The surface this binder covers, on an IS200/IS605 family transposase from Cyanophyceae, centres on a sheet of strands rich in aromatic and branched side chains, with a helix and a proline-rich loop alongside. Every structure here is a model, and every verdict on binding is a prediction drawn from the modelled interface, never a measurement.

The target sequence is: MYPNKGYRAVYSLKFHLVLVTKDFCKIIDPEMLERLHAIMASICEKWECSLEQFSGDDNHVYLLINFSPEVQLSKFINNLKTVSSRLIRKEFQACIAPPCENSFWHGTYYITTCNGLSVEQLNQYVAQHDIPPTTQGLKTW

The starting design, a 90-residue minibinder, is: SLMEEIVEEVREAVDTVKAIAEVLRKASGGKPSGAPPELETGFVEVVRLYKEAKKTDESDEEELEKILKEIRENVEGLKIMYRVLKKVLQ

Structure prediction before any mutation:
């Protein structure tokens, strides 16, 4: 049985996405943020997804997205980044300065599902990758 | 040392993702669905960079400084995610 392939369970996927400007530059003003909102909503609709929430500040945006089961998540997010970067740089060229003139977004994006990762699963992942525990937690023994 | 600074930043990433996980748990009522969980992309990148640092000769300070800078950037991104989620899910 394949999860997320339309198996009989109700299939509804939401994710929280944060995109950060290149080098965390504080270049997003309210006019640019409003335009980014419209651009992101349009891209979501082209992918048969929906933008449920959008907000931001001077160096990041937040999106809550309901996405279609057929969508390949990494391709969708890369398209969001690429199209929004190109359009915002073209339309706000006077406001865009290095390092953002060739790429608007930081390369890494920050994503989690609405059900998230449990602390127990995180601790297991940390142990699997040999990450040293904090010294604060160790000194009580 | 640069490796000690890297370890501290990795620990900061772990603490930040724990905080994110707790915010999400409270918002969902603590019940995961049948959908598979996904690891934080920024956290996976921190782990990748940590492994790269462990393979780097400690005398190669230029490479370790580059890795530390990248880890710090990802930790800051994770902190933005935490602050945003706290605000929108409260």
């Amino acid at each position: 049985m394949y999860p997320n392939k339309g198996y009989r369970a109700v299939y509804s996927l939401k994710f929280h996405l944060v995109l950060v400007t290149k080098d965390f530059c504080k270049i997003i003003d309210p006019e640019m943020l409003e335009r980014l909102h419209a651009i992101m909503a349009s891209i979501c609709e082209k992918w048969e997804c929906s933008l449920e929430q959008f907000s931001g500040d001077d160096n990041h945006v937040y999106l809550l997205i309901n996405f279609s089961p057929e969508v390949q998540l990494s391709k969708f997010i890369n398209n969001l980044k690429t199209v929004s970067s190109r359009l915002i740089r073209k339309e706000f060229q006077a406001c865009i300065a290095p390092p953002c003139e060739n790429s608007f977004w930081h390369g890494t994006y920050y994503i989690t599902t609405c059900n998230g990762l449990s602390v127990e699963q995180l601790n297991q992942y940390v142990a699997q990758h040999d990450i040293p525990p904090t010294t604060q937690g160790l000194k009580t023994w | 040392s640069l490796m000690e600074e890297i370890v501290e930043e990795v620990r900061e990433a772990v603490d930040t993702v724990k905080a994110i996980a707790e915010v999400l748990r409270k918002a969902s009522g603590g019940k995961p669905s049948g959908a598979p969980p996904e690891l934080e992309t920024g956290f996976v990148e921190v782990v990748r960079l940590y492994k790269e640092a462990k393979k780097t000769d400690e005398s190669d300070e230029e490479e370790l400084e580059k890795i530390l800078k990248e880890i710090r950037e990802n930790v800051e991104g994770l902190k933005i995610m935490y602050r945003v989620l706290k605000k929108v899910l409260q």

The binder's first two helices meet the target's helix and loop from L122 to T134. Its third helix lies across target H16, V18, Y62 and Y110, and reaches F24. Mutations always name binder residues, and each mutant is made from, and compared with, the working design, initially the starting sequence.

What happens with P36F+V47I+M81F? The predicted effect is positive, and this becomes the working design. In the binder's loop, F36 brushes target L13, F15 and T113, where proline had no steady partner. I47 in helix 2 keeps target Y125 and H129 and adds I131. F81 in helix 3 covers the same patch as methionine: target H16, V18, Y110, I111 and T112. Larger nonpolar side chains plausibly fill these surfaces better, though no single mutation can take the credit.

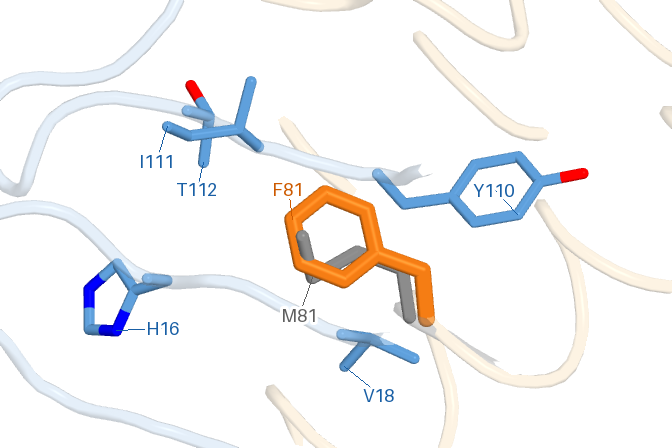
M81F beside target H16, V18, Y110, I111 and T112, with the old side chain gray, the new one orange and target residues blue. These views use one predicted model apiece and draw its polar contacts as dashes; the description keeps to bonds found in a majority of the models.

How does I47L+G77S fare? Its predicted effect is negative. Leucine keeps isoleucine's partners, while S77 in helix 3 presses against target F24 and Y110, which glycine only grazes. Binder K51 loses target H129. There may be little room for a side chain at 77, but the shape of leucine could also matter.

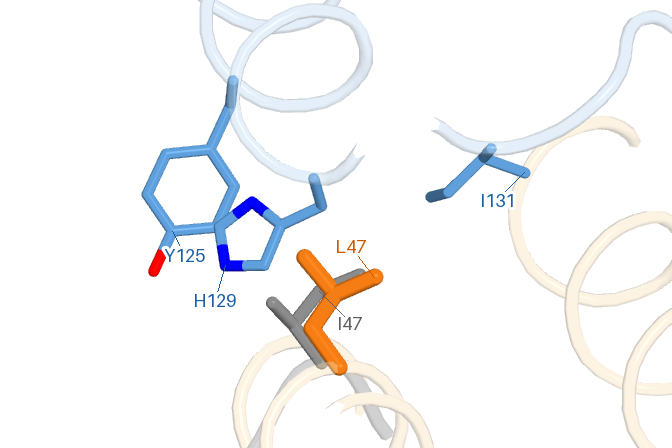
I47L with target Y125, H129 and I131.

And K18F+T41E? Here the predicted effect is negative. In helix 1, F18 extends lysine's contact with target L122 to V119 and N123. In the loop, E41 still lies against target Y109 but lacks threonine's hydrogen bond to its backbone. Binder F43, E45 and Y50 each lose a contact, so the new ring's gains may be offset elsewhere.

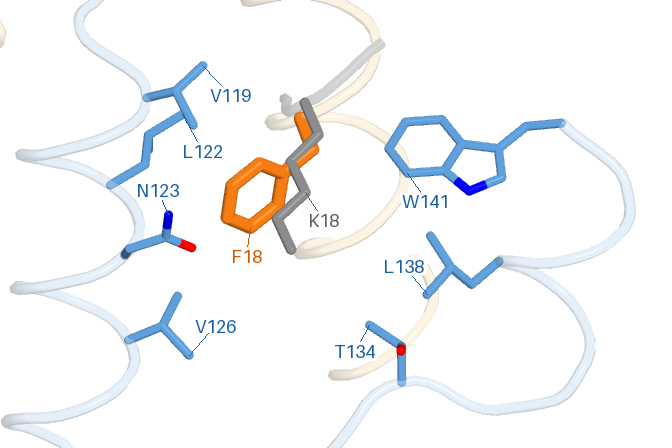
K18F near target V119, L122 and N123.

What does E12S+F81L do? It leaves predicted binding about the same, and the working design stands. Position 12 in helix 1 has no steady target partner either way. L81 holds target V18 and Y110 but gives up H16, I111 and T112, while binder A21, P32 and S33 gain contacts at target L117 or N115. Either those gains compensate, or a ring at 81 is dispensable.

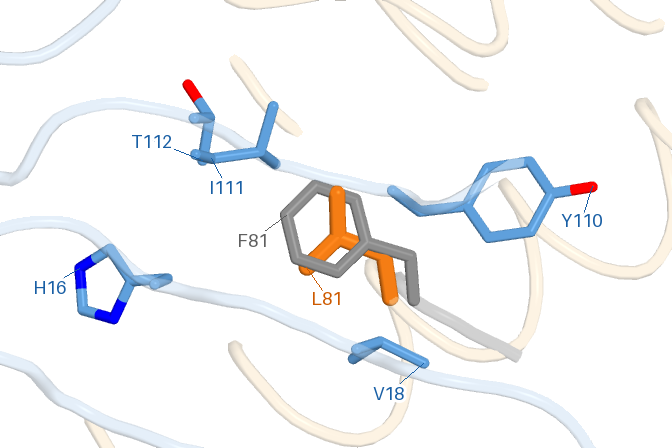
F81L with target H16, V18, Y110, I111 and T112.

What about V44K+F81V+L89N? The predicted effect comes out negative. K44 in helix 2 loses valine's light touch on target Y125, and N89 in helix 3 loses leucine's contact with target H16. V81 keeps only target V18 and Y110. Since leucine at 81 does likewise without overall penalty, the cost may lie in valine's smaller bulk and weaker helix preference, or in the two polar replacements.

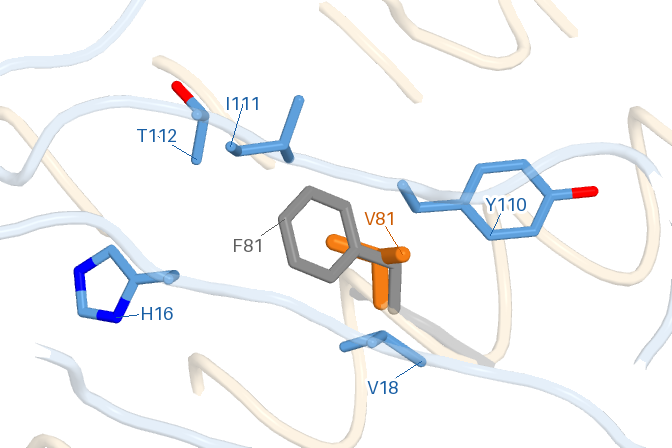
F81V with target H16, V18, Y110, I111 and T112.

Where does E22Q+G77S+I80L lead? To a large negative predicted effect. Position 22 in helix 1 stays off the interface, and S77 again presses on target F24 and Y110. L80 in helix 3 retains target V20 and H60 but loses F24, as does binder E73. Together the helix 3 mutations appear to spoil the fit around that ring.

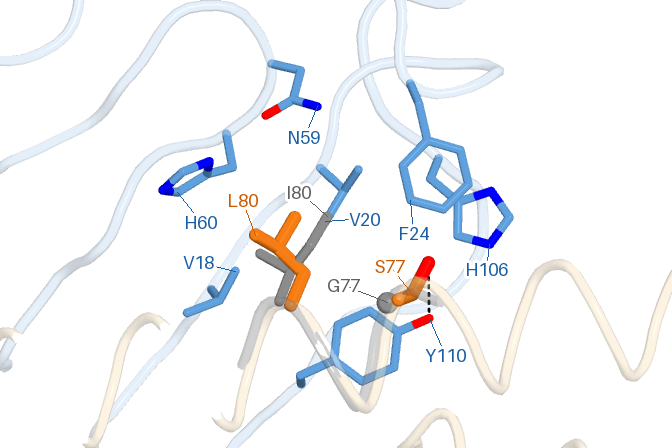
I80L and G77S near target V20, F24, H60 and Y110.

How about V7I+F36M+L85F? The predicted effect is strongly negative. I7 in helix 1 keeps target P132, and M36 trades phenylalanine's faint contacts for equally faint ones with target G116 and Q121. F85 in helix 3 adds target T112 to H16, while binder F81 loses H16. Two neighbouring rings may crowd each other, though these modest changes do not clearly explain so large a drop.

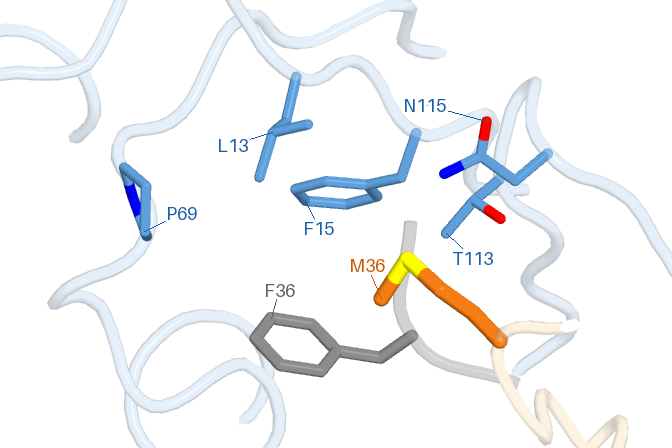
F36M near target L13, F15, T113 and N115.

What follows from R11K+D15N+G77S? A negative predicted effect. In helix 1, K11 settles on target P132 and T134, which arginine only skims in this model, and N15 keeps a light touch on target T134 but loses W141. S77 rests on target Y110, and binder N74 loses a backbone hydrogen bond with that residue. Serine at 77 again accompanies a decline, but never acts alone.

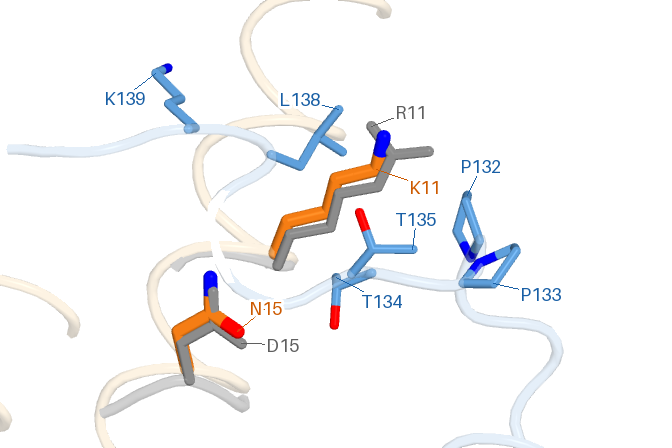
R11K and D15N near target P132, P133 and T134.

What is the result of F36N+N74F+I80G? The predicted effect is negative, by a wide margin. N36 gains a backbone hydrogen bond with target T112. In helix 3, however, F74 loses asparagine's hydrogen bonds to target T108 and Y110, and G80 gives up target V20, F24 and H60. A phenyl ring cannot replace those bonds, and glycine both removes nonpolar surface and tends to loosen a helix, so either could be costly.

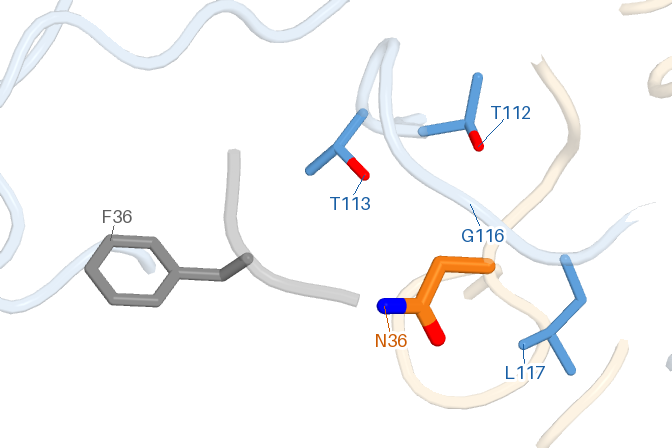
F36N near target T112, T113, G116 and L117, with the old binder laid onto the new pose.

What does A19L+E76R bring? Its predicted effect is positive, and both mutations join the working design. Position 19 in helix 1 has no steady target contact before or after, and R76 in helix 3 lies against target F24 as glutamate does. Arginine can stack on an aromatic ring, and it may ease repulsion where binder E73 approaches target D23. The loop also shifts, with binder F36 reaching target Y125 and E40 taking over target Y109 from T41. The contacts do not settle which mutation helps.

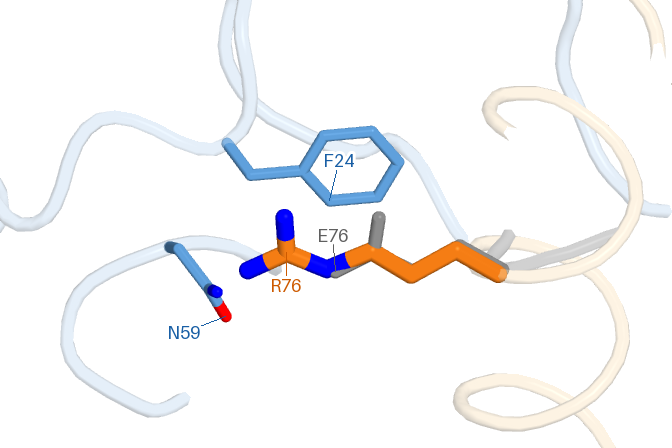
E76R beside target F24 and N59.

How does F36W+Y50F+G77E compare? The predicted effect is negative. W36 leaves target L122 and Y125 and merely grazes L117. F50 in helix 2 keeps target I131 but lacks the hydroxyl for tyrosine's bond to the backbone of target D130. E77 reaches target V20, F24, H106, Y109 and Y110 and hydrogen-bonds to T108, yet burying a charge among these rings may cost more than it returns.

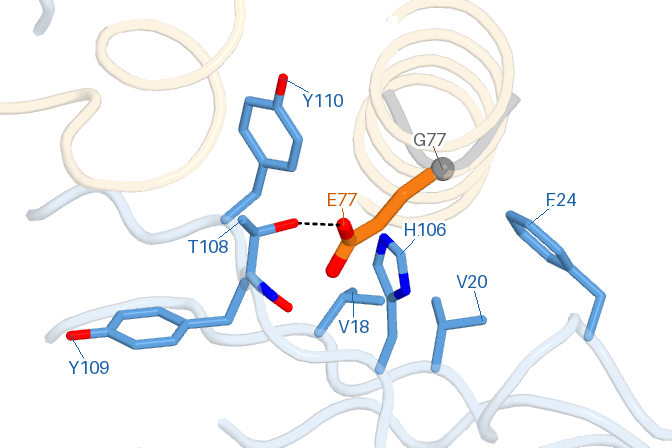
G77E among target V20, F24, H106, T108, Y109 and Y110.

And F81S+V84M? This pair has a large negative predicted effect. S81 retains only target V18 and Y110, while M84 in helix 3 keeps target H60 and Y62 but exchanges V18 for G56. Serine has the same partners as the tolerated leucine, which suggests that nonpolar bulk matters more than the number of neighbours, although methionine may share the blame.

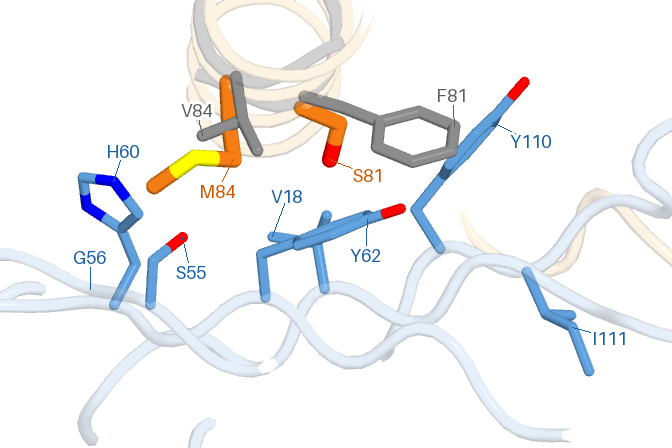
F81S and V84M near target V18, G56, H60, Y62 and Y110.

What comes of R11Y+A21M+L85V? The predicted effect is sharply negative. In the working design, R11 hydrogen-bonds to the backbone of target P132 and P133; Y11 lies against that loop without those bonds. M21 in helix 1 spreads from target L117 to S118, V119 and L122, while the shorter V85 no longer reaches target H16. The added contact at 21 apparently cannot make up for the losses, and may itself crowd the interface.

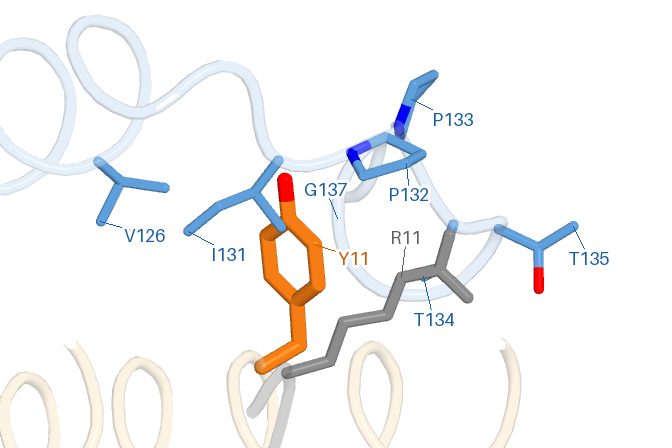
R11Y beside target I131, P132, P133 and T134.

What happens with E40G+T41S? The predicted effect is neutral, so the working design is kept. G40 loses glutamate's packing and backbone bond with target Y109, but S41 bonds to that same backbone and rests on target T108 and Y109, which threonine only skims. Binder L39 swaps its packing on target I111 for a backbone bond. The loop seems able to hold this strand edge in more than one way.

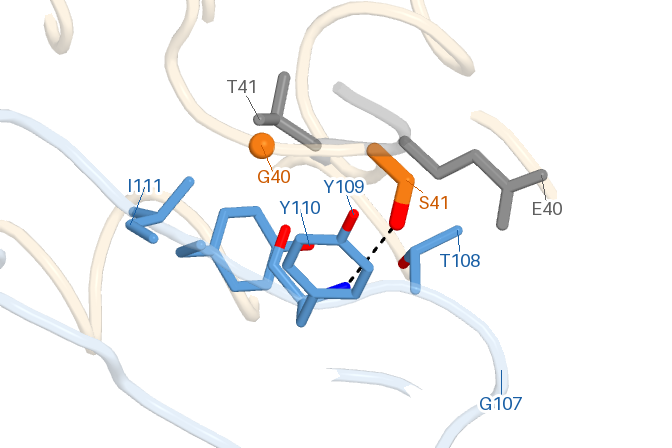
T41S and E40G along target T108, Y109, Y110 and I111.

How does K18S+F43Y+E45R turn out? Negative, in its predicted effect. S18 scarcely reaches target L122. In helix 2, Y43 keeps target Y125 but loses L122, and R45 loosens glutamate's contact with target T108. Binder R11 also loses its backbone partners, although K54 gains a salt bridge with target D130. Uncovering the nonpolar L122 is one plausible cost.

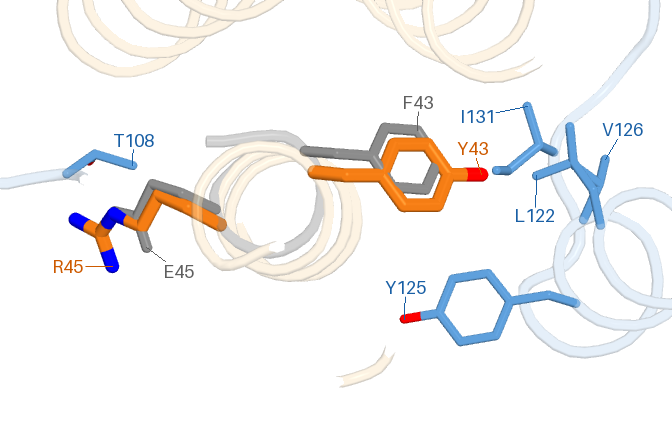
F43Y and E45R near target T108, L122 and Y125.

What does D15S+N74E do? Predicted binding is essentially unchanged, and the working design stays. S15 gains a faint contact with target T134. E74 hydrogen-bonds to target H106, T108 and Y110, the same partners asparagine has. Set beside N74F, this suggests that position 74 depends more on hydrogen bonding than on being uncharged.

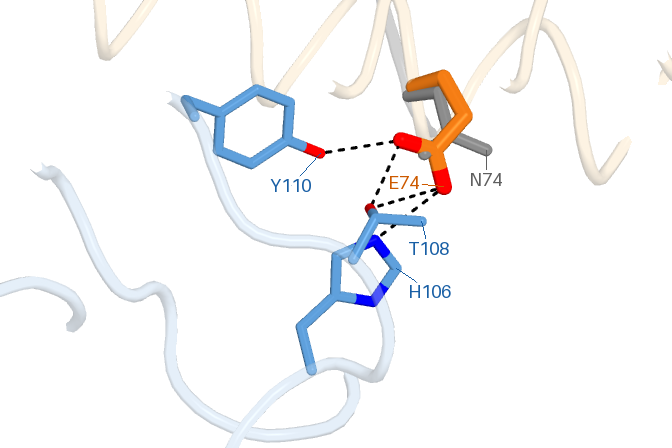
N74E with target H106, T108 and Y110.

And what of R11Y+I80N? The predicted effect is heavily negative. Y11 bonds to the backbone of target P132 this time, but not P133. N80 gives up isoleucine's packing on target F24 and H60, only brushing V18, V20 and H60, and binder E73 loses F24 too. A polar amide probably suits this largely nonpolar patch poorly, though each mutation alters a position already associated with large declines.

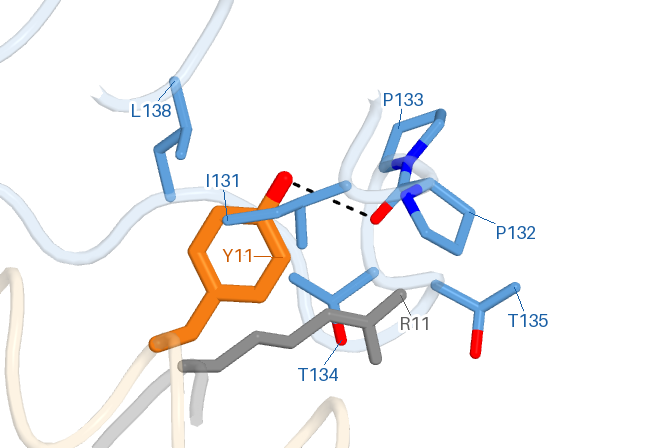
R11Y beside target I131, P132, P133 and T134.

The best design overall carries P36F+V47I+M81F and A19L+E76R. It is predicted to bind better than the start, and its interface is modelled with confidence.

Its sequence is: SLMEEIVEEVREAVDTVKLIAEVLRKASGGKPSGAFPELETGFVEVIRLYKEAKKTDESDEEELEKILKEIRENVRGLKIFYRVLKKVLQ

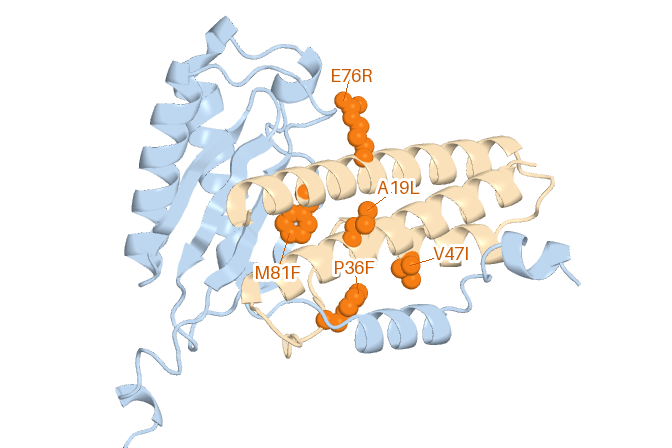
The whole final complex, with the target pale blue, the binder pale orange and side chains that differ from the start shown as orange spheres.

So what does this target want from a binder? Because mutations always come in groups, these preferences are inferences. On the sheet, the predictions favor a nonpolar face on helix 3: isoleucine at 80 against target F24 and H60, phenylalanine or leucine at 81 over target V18 and Y110, valine at 84, and leucines at 85 and 89 against target H16. Beside that face they favor glycine at 77, a hydrogen-bonding asparagine or glutamate at 74, and arginine at 76, which arrives together with leucine at 19.

Along the target's helix and loop, they favor binder F36, F43 and I47 around target L122 and Y125, with K18 also covering L122, and R11 and Y50 bonding to the target's backbone. Binder positions 40 and 41 appear adaptable when backbone pairing with target Y109 survives.

The predictions argue against adding a side chain at 77, putting small or polar residues at 80 or 81, resizing 85, or placing rings at 11 and 74. Even leucine at 80 accompanies a large decline, and extra contacts from a bulkier side chain do not by themselves signal better predicted binding.